# Fitting a nanobody to the helical face of an Hpt domain

The site on this Hpt domain-containing protein, from a Flavobacteriales bacterium, posed a mixed chemical problem. Its helices placed methionines, leucines and aromatic rings beside charged and amide side chains, so a binder had to cover greasy surface without stranding polar groups.

Target: MQHHHTQLEQLRTLCNGDVERMKRYITMFLQGTPQVLEQMRADQVAGQLESLARNAHGLKPQAAYMGATVLNEQLQRLEQLGREGDLQGSVSALDECVRTHAAVMDELKALLDQL

Starting nanobody: QVQLVESGGGMVQPGGSLRLSCAASGFTFSKYHMSWVRRAPGKGPEWVSYISPDGGVTLYADSVKGRFTISRDNAKNTLYLQMNSLKPEDTALYYCARESFGGFGFDYWGQGTQVTVSS

Structure prediction before any mutation:
Amino acid sequence: MQHHHTQLEQLRTLCNGDVERMKRYITMFLQGTPQVLEQMRADQVAGQLESLARNAHGLKPQAAYMGATVLNEQLQRLEQLGREGDLQGSVSALDECVRTHAAVMDELKALLDQL
Amino acid sequence: QVQLVESGGGMVQPGGSLRLSCAASGFTFSKYHMSWVRRAPGKGPEWVSYISPDGGVTLYADSVKGRFTISRDNAKNTLYLQMNSLKPEDTALYYCARESFGGFGFDYWGQGTQVTVSS
């Protein structure tokens, strides 16, 4: 129940079981992804949908390795909407990403403390 | 063009200290996660230390914890590694490395600075 939005087996495989590497990648996610989402919102407000799509694309591997499948799928949809120029559709899609990202952040913080 | 230039290496006796510097240019240094990586003779790369973009979070490999201190000065676009209580096994070529933001691993590193710890 504690890990509804993440699953770390893929990250563990990437890191060959090295807990210090896992902590590093989790730390990078926690320290870096909020700023990317802030930039994505700014780009959306400015109508810069190509940049929005590029940032959504860049976050997908990080979400995938944290086992954040829902976030990954939401990022894929957001990327598609940005490439299609669908500004209005991108508003609700980004709102979903922000909510799911917050849940992923909470889970990863708890997991980092347990490692 | 992204450039990372390491300096401060040298020869030192066991127990000695060195401070490495890395001058960064061609990118917004303050937005990037940074690490030190080392490569000992005949071995592959070994991650040494990490620092977050604002400097607030640091991590260390177990082999250097308590002896090495990573820091950064974002106003000067410079990364540092203070190395104390050096051991012969710390002998390596030390690289300043930029962590890949959209993937895993390092997307840029410099040519390295040699640290040699011997009697």

Numbering is sequential along each chain and follows no antibody scheme. All structures and effects were computed, and none was confirmed by experiment. The starting design, the first running best, had no reliably predicted binding position.

## Round 1

With V to D at position 57, in CDR2, the predicted association seemed to deteriorate. Neither design was placed reliably on the target, so contacts could not explain the loss.

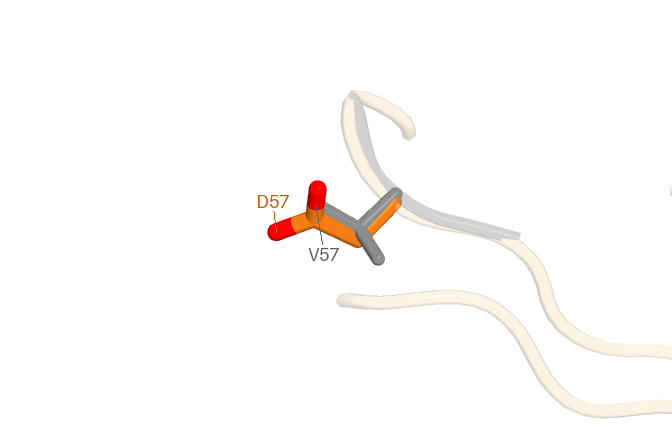
V to D at position 57, old binder laid onto the new pose, with the old side chain gray, the new one orange and no target residue (otherwise blue) near enough to draw. Dashes in these pictures mark polar contacts in a single prediction; the text goes by what most predictions agree on, which may be fewer bonds.

## Round 2

When V to D at position 57 was introduced with two CDR3 changes, E to S at 99 and G to K at 102, the modelled complex was weaker. Each altered a charge, but the pose stayed uncertain and their effects could not be separated.

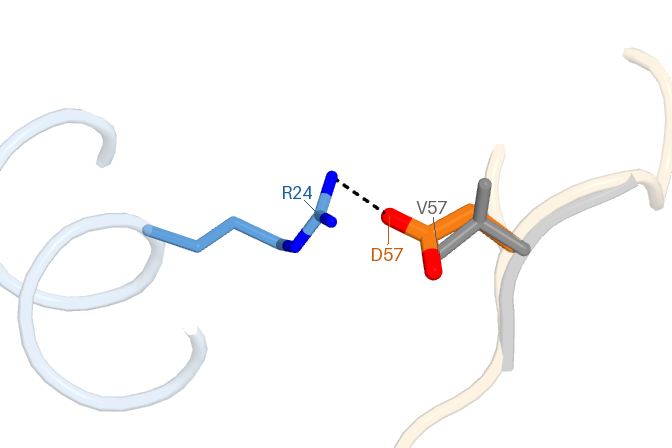
V to D at position 57 near target R24, old binder laid onto the new pose.

## Round 3

The variant with H to Y at position 33 in CDR1, G to F at 102 and F to P at 104 showed a predicted loss in affinity. This redistribution of rings yielded no dependable pose to interpret.

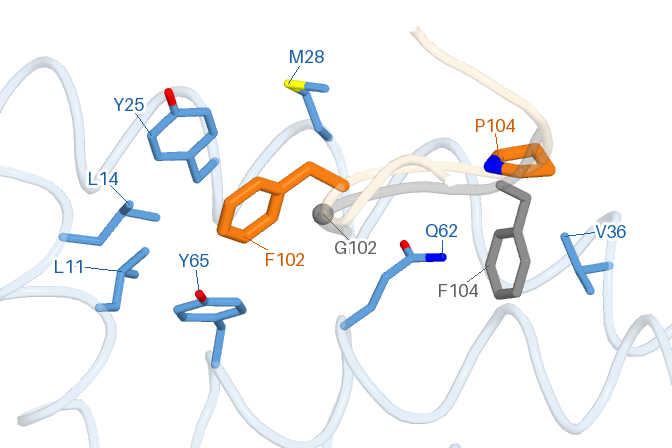
F to P at position 104 and G to F at 102 near target Y25, M28 and Q62, old binder overlaid.

## Round 4

With F to W at position 104, the computed association seemed to worsen. A larger ring in CDR3 left the binding position unresolved.

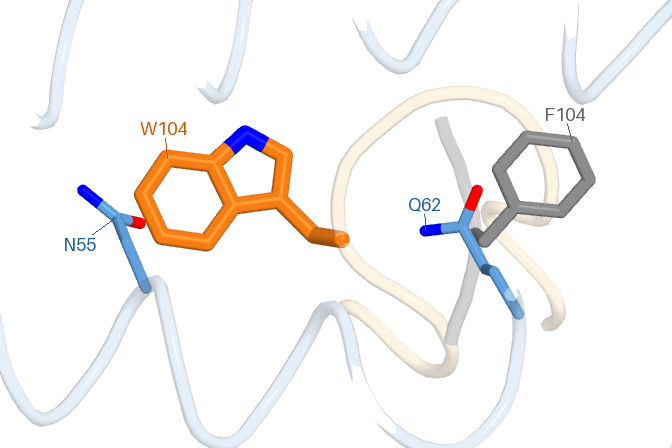
F to W at position 104 near target N55 and Q62, old binder overlaid.

## Round 5

When L to D at binder position 59 was introduced, the predicted complex was weaker. A carboxylate replaced a hydrophobic CDR2 side chain, again without trustworthy contacts.

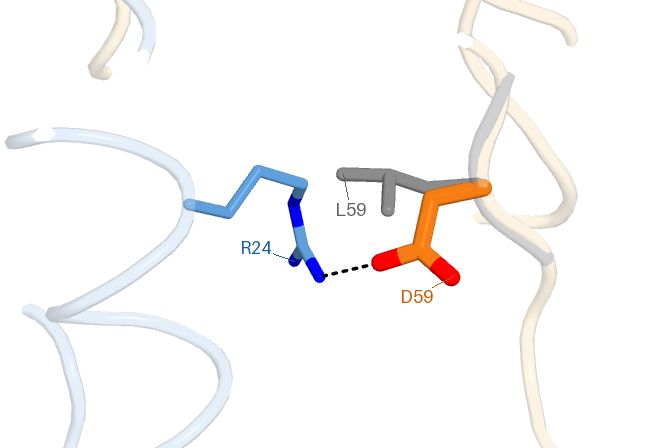
L to D at position 59 near target R24, old binder overlaid.

## Round 6

The variant with F to P at position 104 alone lost predicted affinity. Proline removed an aromatic ring and restricted the backbone, but the uncertain pose left the cause open.

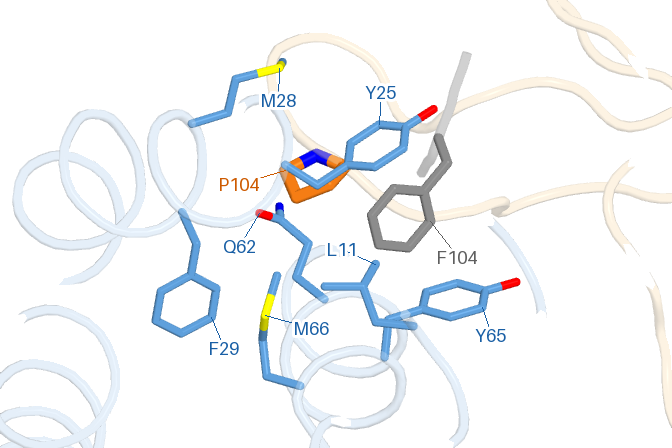
F to P at position 104 near target Y25, F29 and Y65.

## Round 7

With S to T at position 100, the modelled association seemed to weaken. The extra methyl group in CDR3 brought no settled pose, and the starting design remained the running best.

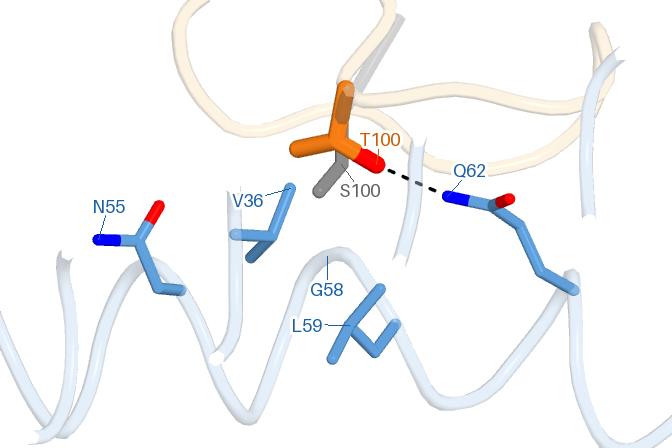
S to T at position 100 near target G58, L59 and Q62, old binder overlaid.

## Round 8

When G to Y at position 102 was introduced, the predicted complex was far tighter. The binder now took a well-defined position, with its Y102 resting against target G58.

A helical glycine leaves a shallow patch that a flat ring can cover, and replacing the binder's own glycine may also have steadied CDR3. The F and K tried here had come with other changes, so neither offered a clean comparison. This variant became the running best.

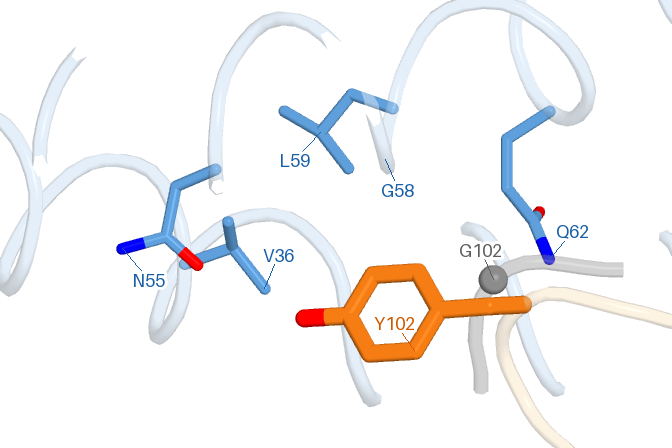
G to Y at position 102 near target N55, G58 and Q62.

## Round 9

The variant with Y to F at position 50, in CDR2, showed a computed loss in affinity. Both rings lay against target R24, T27 and M28, but neighbouring contacts shifted. Binder H33 went from packing against target Q31 to hydrogen bonding with it, and binder S52 and V57 lost their contact with Q31. Binder V57 and L59 picked up target T27 and K23, respectively. The hydroxyl may have helped seat CDR2, and Y50 was kept.

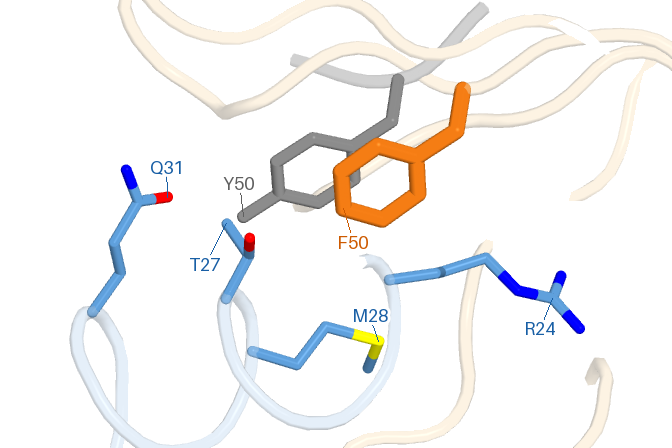
Y to F at position 50 near target R24, T27, M28 and Q31.

## Round 10

With F to P at position 104, now alongside Y102, the predicted association seemed to deteriorate. Proline retained contact with target L14, Y25 and Y65 but lost Q62. Binder F101 also stopped packing against Q62 while gaining target V36, and binder W47 lost target E20. Proline probably lacked the reach to fill this patch, and the change was dropped.

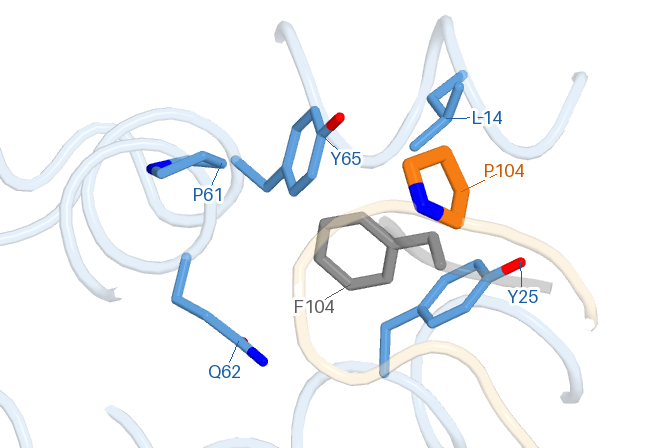
F to P at position 104 near target L14, Y25, Q62 and Y65.

## Round 11

When F to P at position 101 was introduced, the modelled complex was far weaker. The phenylalanine had spanned target M28, G32, T33, L59 and Q62, whereas proline kept only the backbone hydrogen bond to Q62. The lost packing suggested that F101 was a hydrophobic anchor.

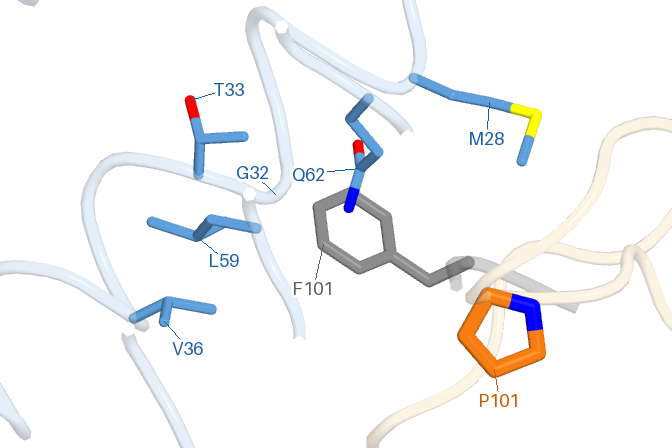
F to P at position 101 near target M28, G32, L59 and Q62.

## Round 12

The variant with Y to Q at position 102 gave a predicted drop in affinity. Both side chains touched target G58, so the contacts did not explain the difference. A rigid ring may cover that patch better than a flexible amide.

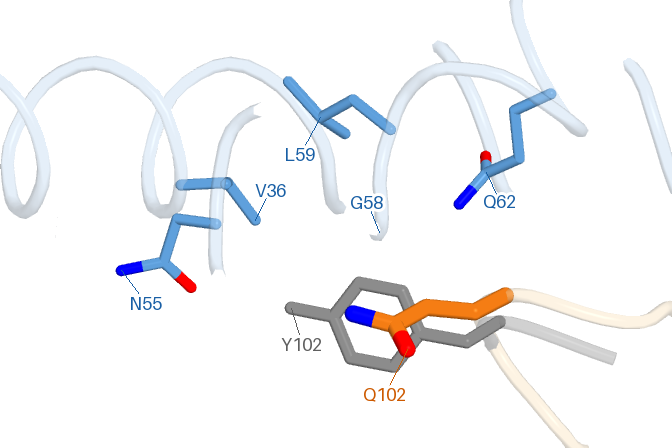
Y to Q at position 102 near target N55, G58 and Q62.

## Round 13

With H to M at position 33, the computed association seemed to deteriorate sharply. Binder H33 had nestled against target M28 and Q31, but with methionine the nanobody could no longer be placed reliably. A compact, polar ring may suit this boundary between a thioether and an amide.

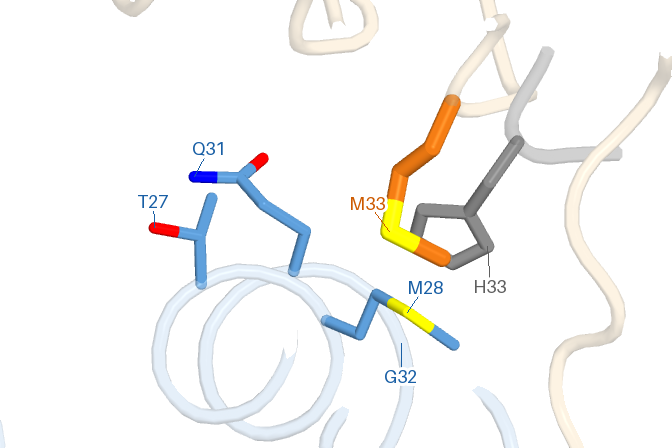
H to M at position 33 near target M28 and Q31.

## Round 14

When H to F at position 33 was introduced, the predicted complex was much weaker. The pose again became uncertain, so aromatic character alone appeared insufficient beside target M28 and Q31. Histidine's smaller size or its ring nitrogens probably mattered.

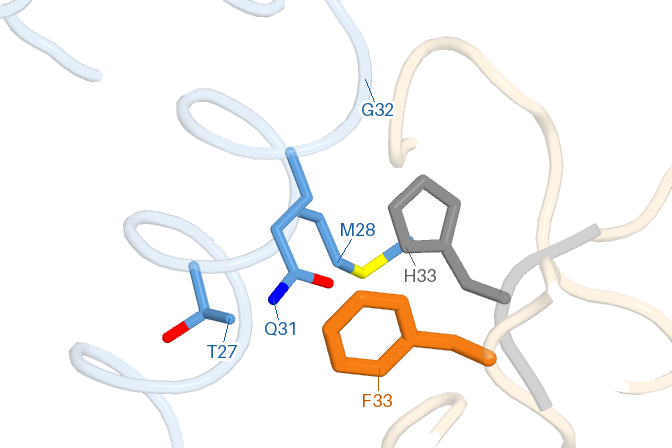
H to F at position 33 near target T27, M28 and Q31.

## Round 15

The variant with Y to H at position 50 showed a large loss in modelled affinity. Tyrosine had covered target R24, T27 and M28, while histidine gave no dependable pose. Together with round 9, this suggested that the six-membered ring held the position and its hydroxyl refined the fit.

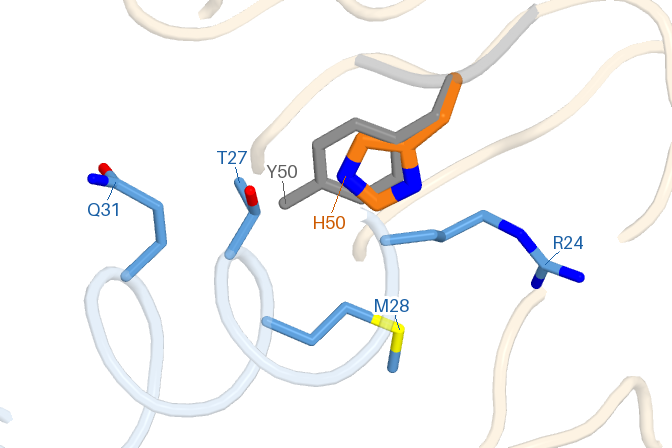
Y to H at position 50 near target R24, T27 and M28, variant laid onto the earlier pose.

## Round 16

With H to Y at position 33, V to S at 57 and Y to N at 102, the predicted association seemed far poorer. The original side chains had between them touched target M28, Q31 and G58, and no reliable pose survived their replacement. No single change could be blamed, and the round 8 design remained the running best.

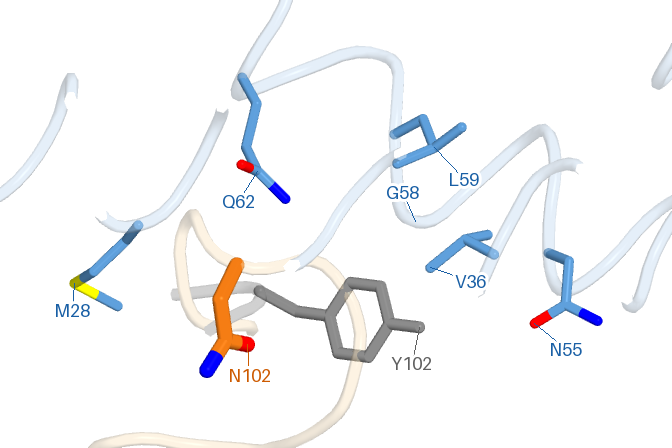
Y to N at position 102 near target N55, G58 and Q62.

## Round 17

When G to R at position 103 was introduced, the modelled complex was tighter. Neither residue touched the target consistently, but neighbouring binder F104 gained contacts with target M28 and M66. The benefit was plausibly indirect, with a less flexible backbone settling that ring between the methionines. R103 joined the running best.

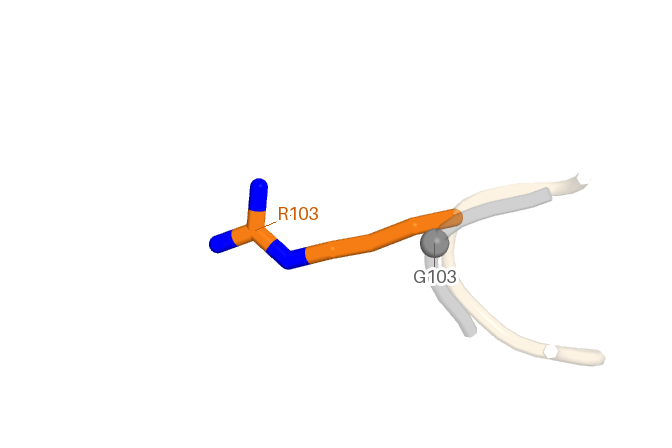
G to R at position 103, with no target residue near enough to draw.

## Round 18

The variant with S to N at position 100, F to Y at 104 and F to Y at 106 showed a predicted gain in affinity. Binder position 100 only grazed target M28, before and after. Binder Y104 kept the packing against target Y25, M28, Y65 and M66 and lost L14. It also formed hydrogen bonds to the Y25 backbone and to Q62, which F104 had simply leaned against. Binder Y106 hydrogen bonded to target R24, which F106 had scarcely reached.

Adding hydroxyls while keeping the rings seemed to suit this mixed surface, although no change was tested alone. All three entered the running best.

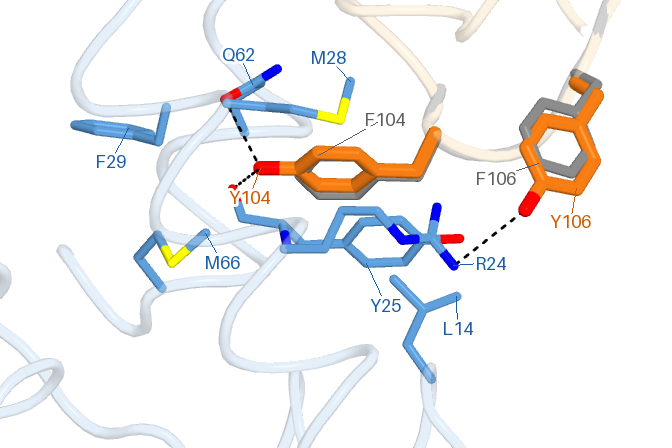
F to Y at positions 104 and 106 near target R24, Y25, M28 and Q62.

## Round 19

With F to S at position 101, the computed association seemed to weaken. The ring had contacted target M28, G32, T33, V36, L59 and Q62. Serine merely brushed M28 and Q62, without the backbone hydrogen bond to Q62. Binder framework residues W47 and D62 also lost their hold on target E20, suggesting an effect beyond CDR3. F101 was kept.

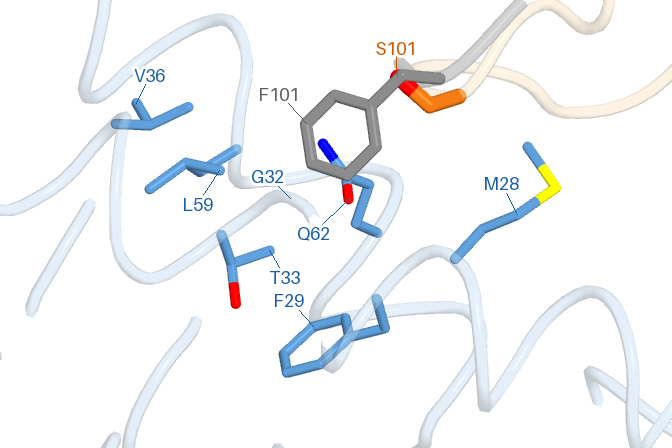
F to S at position 101 near target M28, V36, L59 and Q62.

## The final design and what the target wanted

The round 18 design was the overall best, with far stronger predicted binding than the start and a confidently modelled interface. Its changes all lay in CDR3: N100, Y102, R103, Y104 and Y106.

Final nanobody: QVQLVESGGGMVQPGGSLRLSCAASGFTFSKYHMSWVRRAPGKGPEWVSYISPDGGVTLYADSVKGRFTISRDNAKNTLYLQMNSLKPEDTALYYCARENFYRYGYDYWGQGTQVTVSS

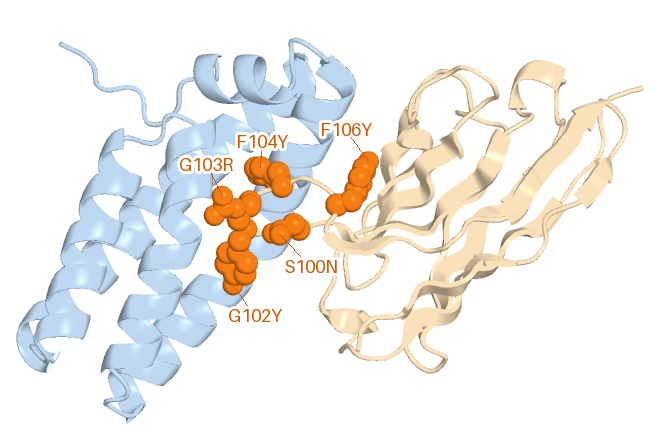
The final complex, target pale blue and binder pale orange, with side chains that differ from the start as orange spheres.

The predictions favored an aromatic CDR3, with F101 filling the patch between target M28 and L59 and Y102 covering target G58. Tyrosines at binder positions 104 and 106, favored together with N100, supplied hydrogen bonds to target Y25, Q62 and R24. At 103, arginine was preferred to glycine despite making no steady contact.

Elsewhere, the models favored the binder's compact, polar H33 against target M28 and Q31, and its Y50 across target R24, T27 and M28. Binder E99 formed a salt bridge with R24, though it was never changed alone. The predictions argued against proline at 101 or 104, trading the rings at 101 or 102 for smaller polar groups, purely hydrophobic replacements for H33, and removing the hydroxyl or shrinking the ring of Y50.